# Side-chain changes in a minibinder against the Obg domain of Anaplasma marginale GTPase Obg 1

Target, the Obg domain of GTPase Obg 1: MSFVDEAKIHVKGGKGGDGCVSFRREKFIEFGGPDGGNGGNGGSVIFIASSAVNTLLYFRYNQHIRAENGKAGSGKGKFGAAGRNRVVEVPVGTQLYDEDGNTLIADLNNIGQQYTVAAGGRGGIGNAQYKSSTNRAPTYFTYGTLGEEHCVLLKLKIV

Starting binder, 63 residues: DEEELDEEMSKVITELPKKLKGKVLFIDVDESEEDRPPFEDENGNIFFYSKKQAYEYGKKELQ

Here is the predicted structure of the unmutated complex.
């Protein structure tokens, strides 16, 4: 059994899904109203302090931690599903530092304490949400944004 | 490769709204119409016809 008390890792939140451009298909109408849904938000990378874990060994074999991307929007006003969060247990007493180890970002001292290490990106806006009195059939949308990306140094405080 | 370029494009495009009065918006058109010039409306929104077009615009603005 190996004990690991320090690890450098790369964490990346999921990308937001893109918005959709779509129009309802209606009998006797060339174009129905806009019904493109928004994309879903990307998932976040979340650490949770746990008494069930007492080493950073997991991070020797898992140096790239990524949450799930959000899904694109669809027609019929259907929003894309949000990406699942990536929840990783760490030992109580785990500290997160910037890449250089100079700045303490978070100190997970309590069982169940959570910290979002990399937030997911925002889902894009579909054309349905852009409908207005001056443009009842918009053909425009936004793309989803990238999630946060960080390189962090983990240290396990041993008392 | 393609994934690295897509990420670079997305980064540039994401930064554009931070420098604008309005939003960055995309008009869904056929490929034959993607070469139309981008335009700005009275609210400061900028409309693009492709992700590549917005990327090229943003590179000039962000240097």

The site consists mostly of target loops. Binder F26 and D28 form backbone hydrogen bonds with target F141 and T139, respectively. Around them, binder L25 rests against target Y130 and Y140, F47 against Y140, F26 against F141 and Y143, D28 against V21 and F141, and K51 against Y143. In the binder's first helix, E7 forms a salt bridge with target K12, and S10 touches target L146.

All structures, and all gains or losses in binding, are computed rather than measured. Mutations are always in the binder, and each variant is compared with the parent sequence, the best design so far.

## S10N and S32E

S10N with S32E leaves the predicted hold on the target far looser. Helix residue S10 touches target L146 in the parent, while loop residue S32 has no stable partner. The variant has no reliable modelled placement, so the cause is unresolved.

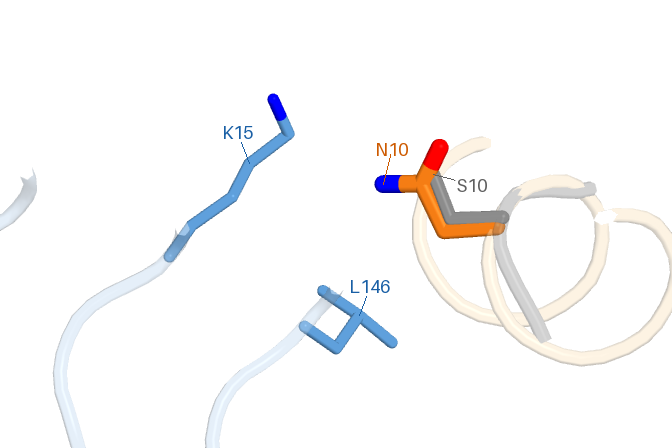
S10N near target K15 and L146, overlaid on the parent pose, with the old side chain gray, the new one orange and target residues blue. Each close-up shows one of several predicted models, with close polar atoms joined by dashes; the text follows the consensus of the predictions, so the two can differ.

## S10K and F26Y

Carrying S10K and F26Y, the binder is predicted to bind far worse than the parent. A long cation replaces the serine beside target L146, and the strand residue lying against target F141 and Y143 gains a hydroxyl. No dependable complex emerges to show which matters.

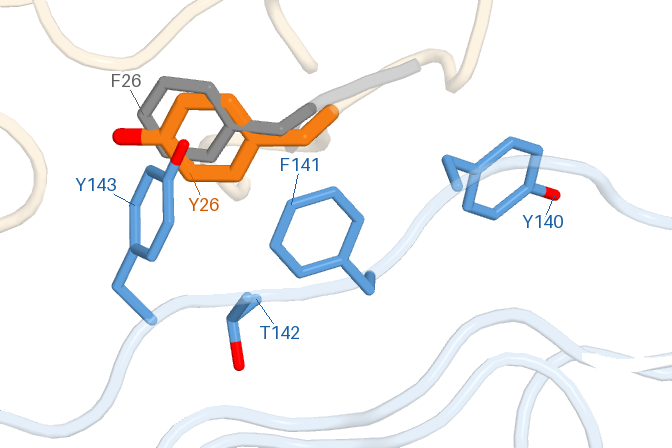
F26Y near target Y140, F141, T142 and Y143, overlaid on the parent pose.

## E3L and I27R

All told, the E3L/I27R variant is expected to bind much more weakly. Helix residue E3 has no lasting target contact, and strand residue I27 only grazes target T139 and Y140. Arginine might disturb the strand between its hydrogen-bonding positions, but the variant's pose is too uncertain to tell.

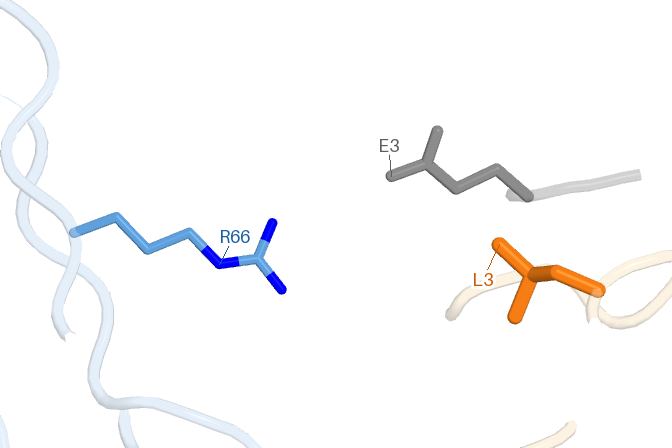
E3L near target R66, overlaid on the parent pose.

## P17D and I46V

The binder bearing P17D and I46V sticks to the target far better in the prediction. P17, in the first helix, has no stable target contact, whereas D17 forms a salt bridge with target R122 and rests against T145. Binder T14 also gains packing and a hydrogen bond to the backbone of target L146. Strand position 46 stays off the interface.

Aspartate complements the arginine's charge, and removing proline restores a backbone NH that may help the helix settle. Both mutations are carried forward.

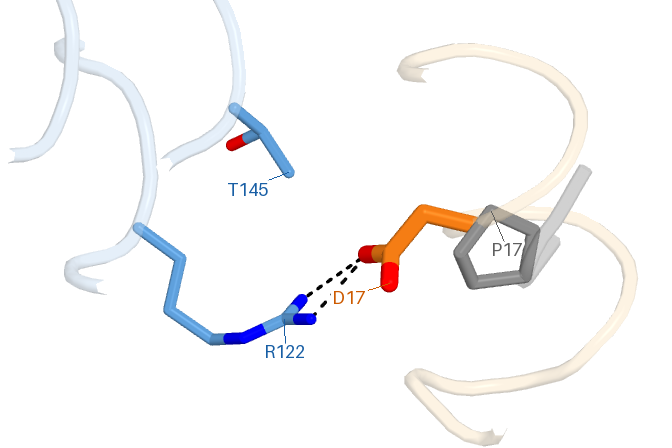
P17D with target R122 and T145, the earlier binder overlaid on the new pose.

## E8K and D28K

For E8K with D28K, the computed consequence is a gain in binding. Helix position 8 has no steady partner before or after. Loop residue K28, like the aspartate, touches target V21 and shares a backbone hydrogen bond with T139. Binder E7 now lies near the like-charged target E149. These contacts do not explain the gain, although the acidic binder's reduced negative charge could contribute. Both mutations join the parent sequence.

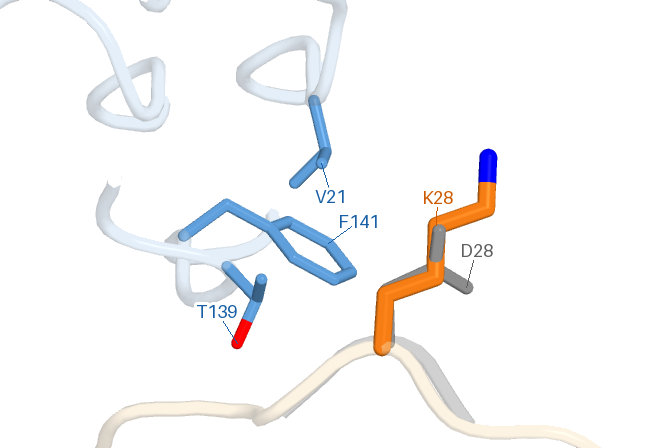
D28K with target V21, T139 and F141.

## S10Y and D17H

S10Y with D17H leaves the predicted hold about as it was. Where serine touches only target L146, tyrosine also reaches K15, D18 and Y143 and hydrogen-bonds to D18. H17 still meets target T145 but loses the salt bridge to R122. The ring's added contacts may offset that loss. The parent is retained.

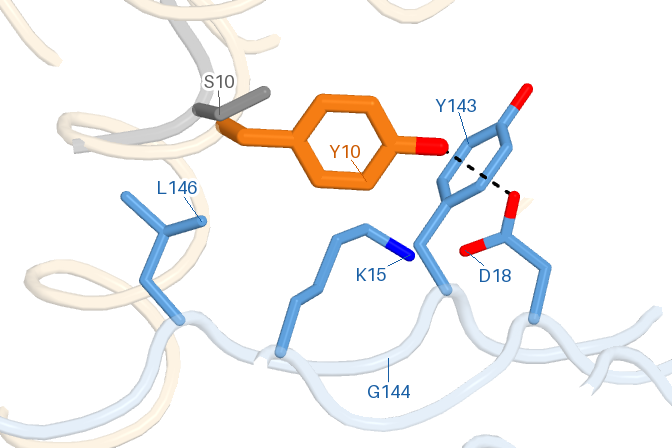
S10Y with target K15, D18, Y143, G144 and L146.

## S10H and D17P

Carrying S10H and D17P, the binder is predicted to bind far worse. H10 keeps target L146, adds K15 and hydrogen-bonds to the backbone of G144. Restoring proline, however, removes the contacts of position 17 with target R122 and T145. That loss is the likelier cause, and it mirrors the gain that accompanied P17D.

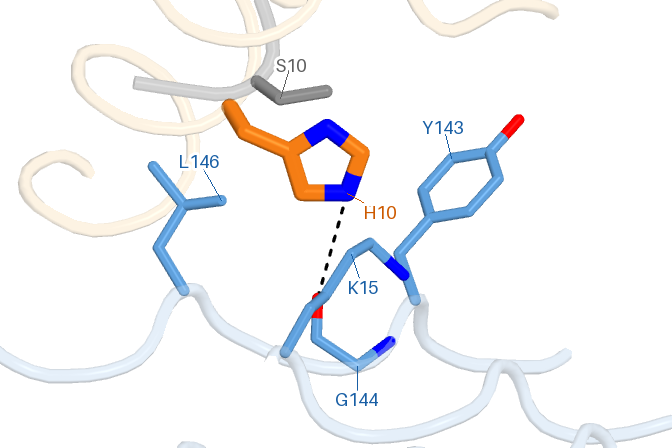
S10H with target K15, Y143, G144 and L146.

## K23R and V46I

The K23R/V46I variant is expected to bind essentially no differently, and the parent stands. Both mutations are conservative, and neither loop position 23 nor strand position 46 engages the target steadily in either form. Because isoleucine returns at no apparent cost, P17D probably supplied the earlier gain.

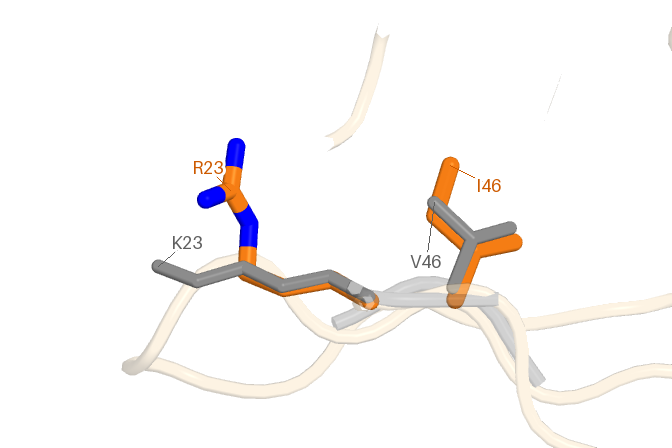
K23R and V46I, with no target residue close enough to be drawn.

## E7Q and L25S

The binder bearing E7Q and L25S sticks less well in the prediction. Q7 escapes the like charge of target E149 but gives up the K12 salt bridge and only brushes L146. On the strand, S25 hydrogen-bonds to target Y130 in place of leucine's packing against Y130 and Y140. New contacts from binder I27 and K28 to target T139, Y140 and F141 apparently do not compensate for the lost charge pair and nonpolar surface.

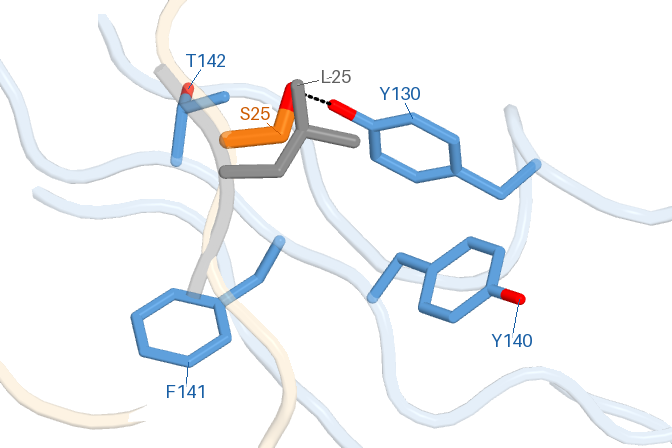
L25S with target Y130, Y140, F141 and T142.

## G22A and K28L

For G22A with K28L, the computed consequence is a large loss of binding. Loop residue G22 skims target R122, while alanine has no steady contact. L28 preserves the V21 contact and T139 backbone bond, and binder L25 additionally touches target T142. The contacts do not account for so large a drop. The loop may need a backbone conformation that favors glycine, or the lysine's charge may matter.

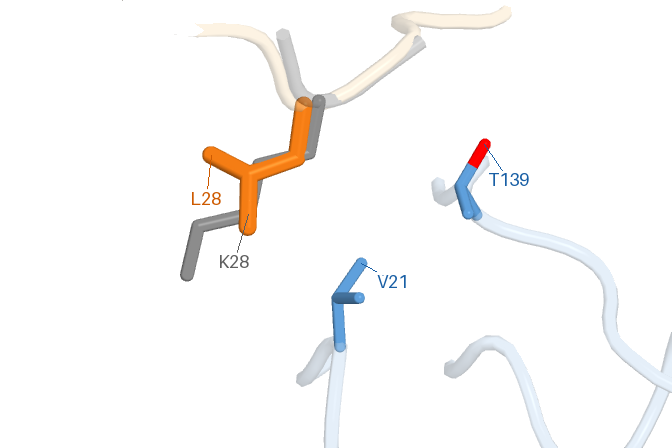
K28L with target V21 and T139.

## F26L and F47M

F26L with F47M leaves the predicted hold far looser. These strand phenylalanines cover target F141 and Y143, and target Y140, respectively. The replacements remain hydrophobic but lack the flat faces that plausibly suit those rings. The variant cannot be placed with confidence.

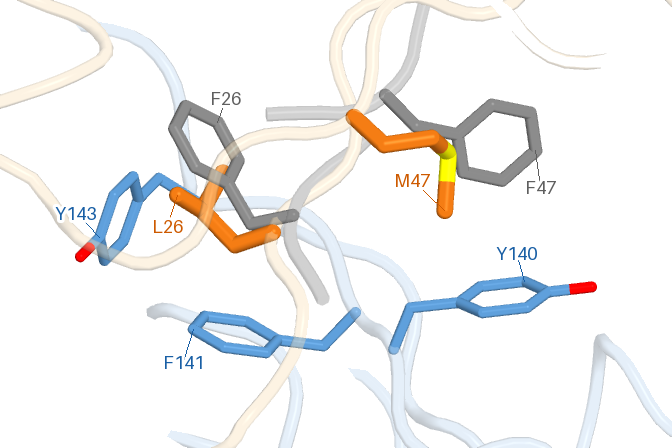
F26L and F47M with target Y140, F141 and Y143.

## L25F and K51I

Carrying L25F and K51I, the binder is predicted to bind far worse, and its pose is unresolved. Phenylalanine may crowd the space that leucine fills against target Y130 and Y140. In the second helix, branched isoleucine may fail to reproduce the long lysine's contact with target Y143.

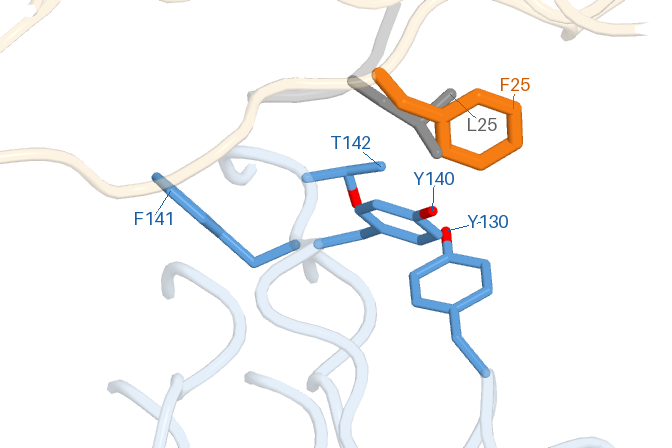
L25F with target Y130, Y140, F141 and T142.

## F47V and K51Q

Overall, the F47V/K51Q variant is expected to bind more weakly. V47 still touches target Y140 and Q51 still touches Y143, while binder I27 and K28 gain packing against target Y140 and F141. The loss may reflect contact quality: valine offers less surface than phenylalanine, and glutamine lacks a positive charge to attract an aromatic ring.

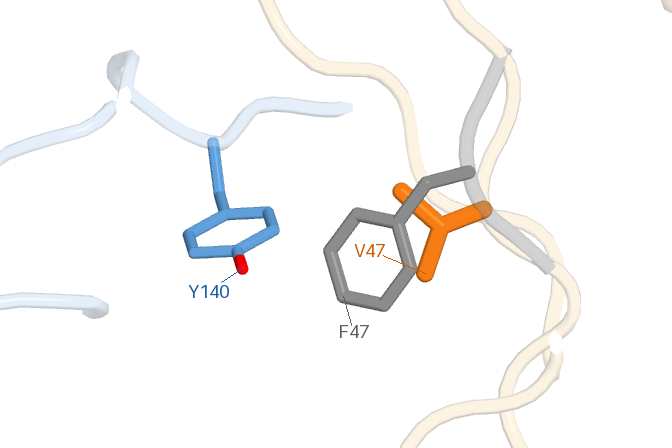
F47V with target Y140.

## E7R and F26Y

The binder bearing E7R and F26Y sticks far less well in the prediction. R7 loses the salt bridge to target K12, whose charge it now shares, and finds no stable partner. Y26 keeps the F141 backbone bond and the packing against target F141 and Y143. Charge reversal is the visible defect, but F26Y has now accompanied a large drop twice, so its hydroxyl may also be costly.

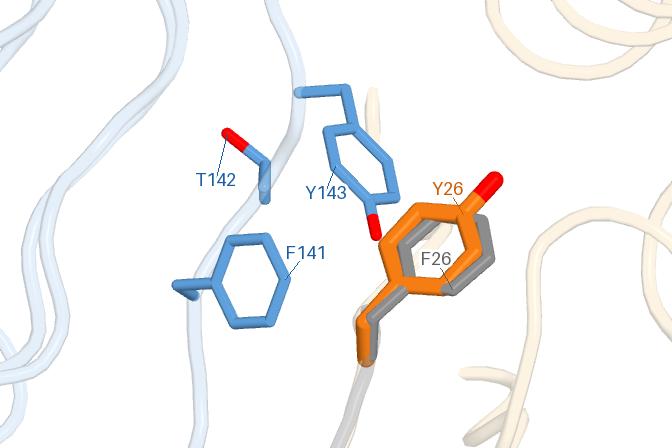
F26Y with target F141, T142 and Y143.

## D17Y and L25M

For D17Y with L25M, the computed consequence is a loss of binding. Y17 retains target T145 but cannot form the R122 salt bridge, and binder T14 stops packing against target L146. M25 touches target Y130 but no longer Y140. Both helix and strand shed contacts, so either mutation could be responsible.

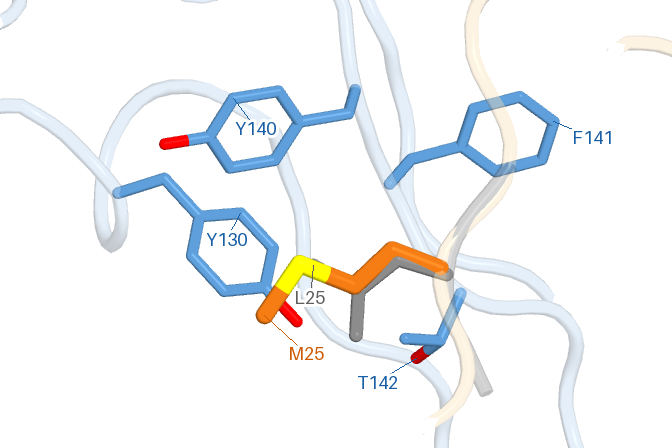
L25M with target Y130, Y140, F141 and T142.

## F26L and F47H

F26L with F47H leaves the predicted hold much looser. L26 keeps the backbone bond and both aromatic partners, target F141 and Y143, and H47 still meets target Y140. Binder I13 gains contact with target Y143, while D17 loses T145. With the partners largely unchanged, the smaller leucine and more polar histidine may simply cover the target's rings less well.

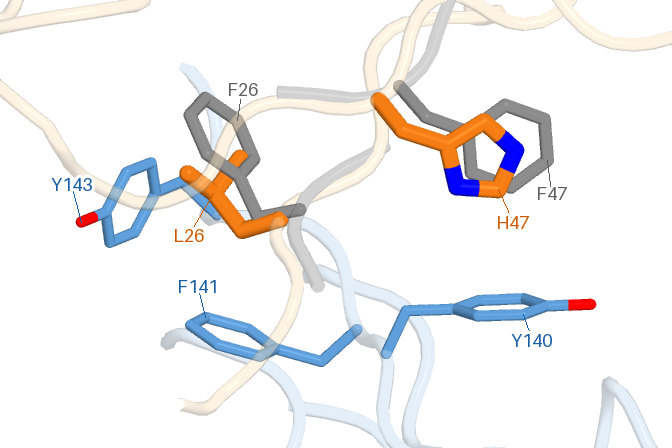
F26L and F47H with target Y140, F141 and Y143.

## The resulting design and what the target favors

The best design carries E8K, P17D, D28K and I46V. Its modelled interface is confident, and it is predicted to bind far better than the starting binder.

Final sequence: DEEELDEKMSKVITELDKKLKGKVLFIKVDESEEDRPPFEDENGNVFFYSKKQAYEYGKKELQ

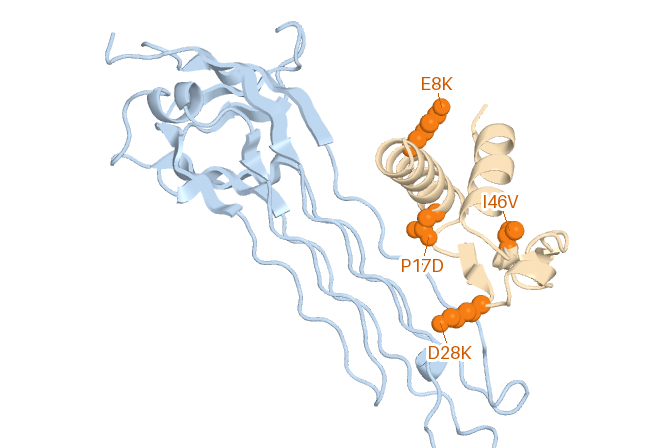
The final complex, with the target pale blue, the binder pale orange and side chains that differ from the start as orange spheres.

Because mutations come in pairs, individual preferences are inferred. The predictions favor backbone hydrogen bonds from binder positions 26 and 28 to target F141 and T139, surrounded by close packing on the target's aromatic rings. That means leucine at 25 against Y130 and Y140, phenylalanine at 26 against F141 and Y143, phenylalanine at 47 against Y140, and lysine at 51 against Y143. Every variant altering these four side chains fares worse, even when hydrophobicity is preserved.

Along the first helix, the predictions favor acidic residues at 7 and 17, facing target K12 and R122, with T14 against target T145 and L146. Position 10 can accommodate tyrosine, at least alongside H17, and positions 23 and 46 appear to accept conservative changes. The lysines at 8 and 28 are favored as a pair, for reasons the contacts leave open. The predictions argue against proline at 17, removing or reversing the charge at 7, and replacing G22 and K28 together with nonpolar residues.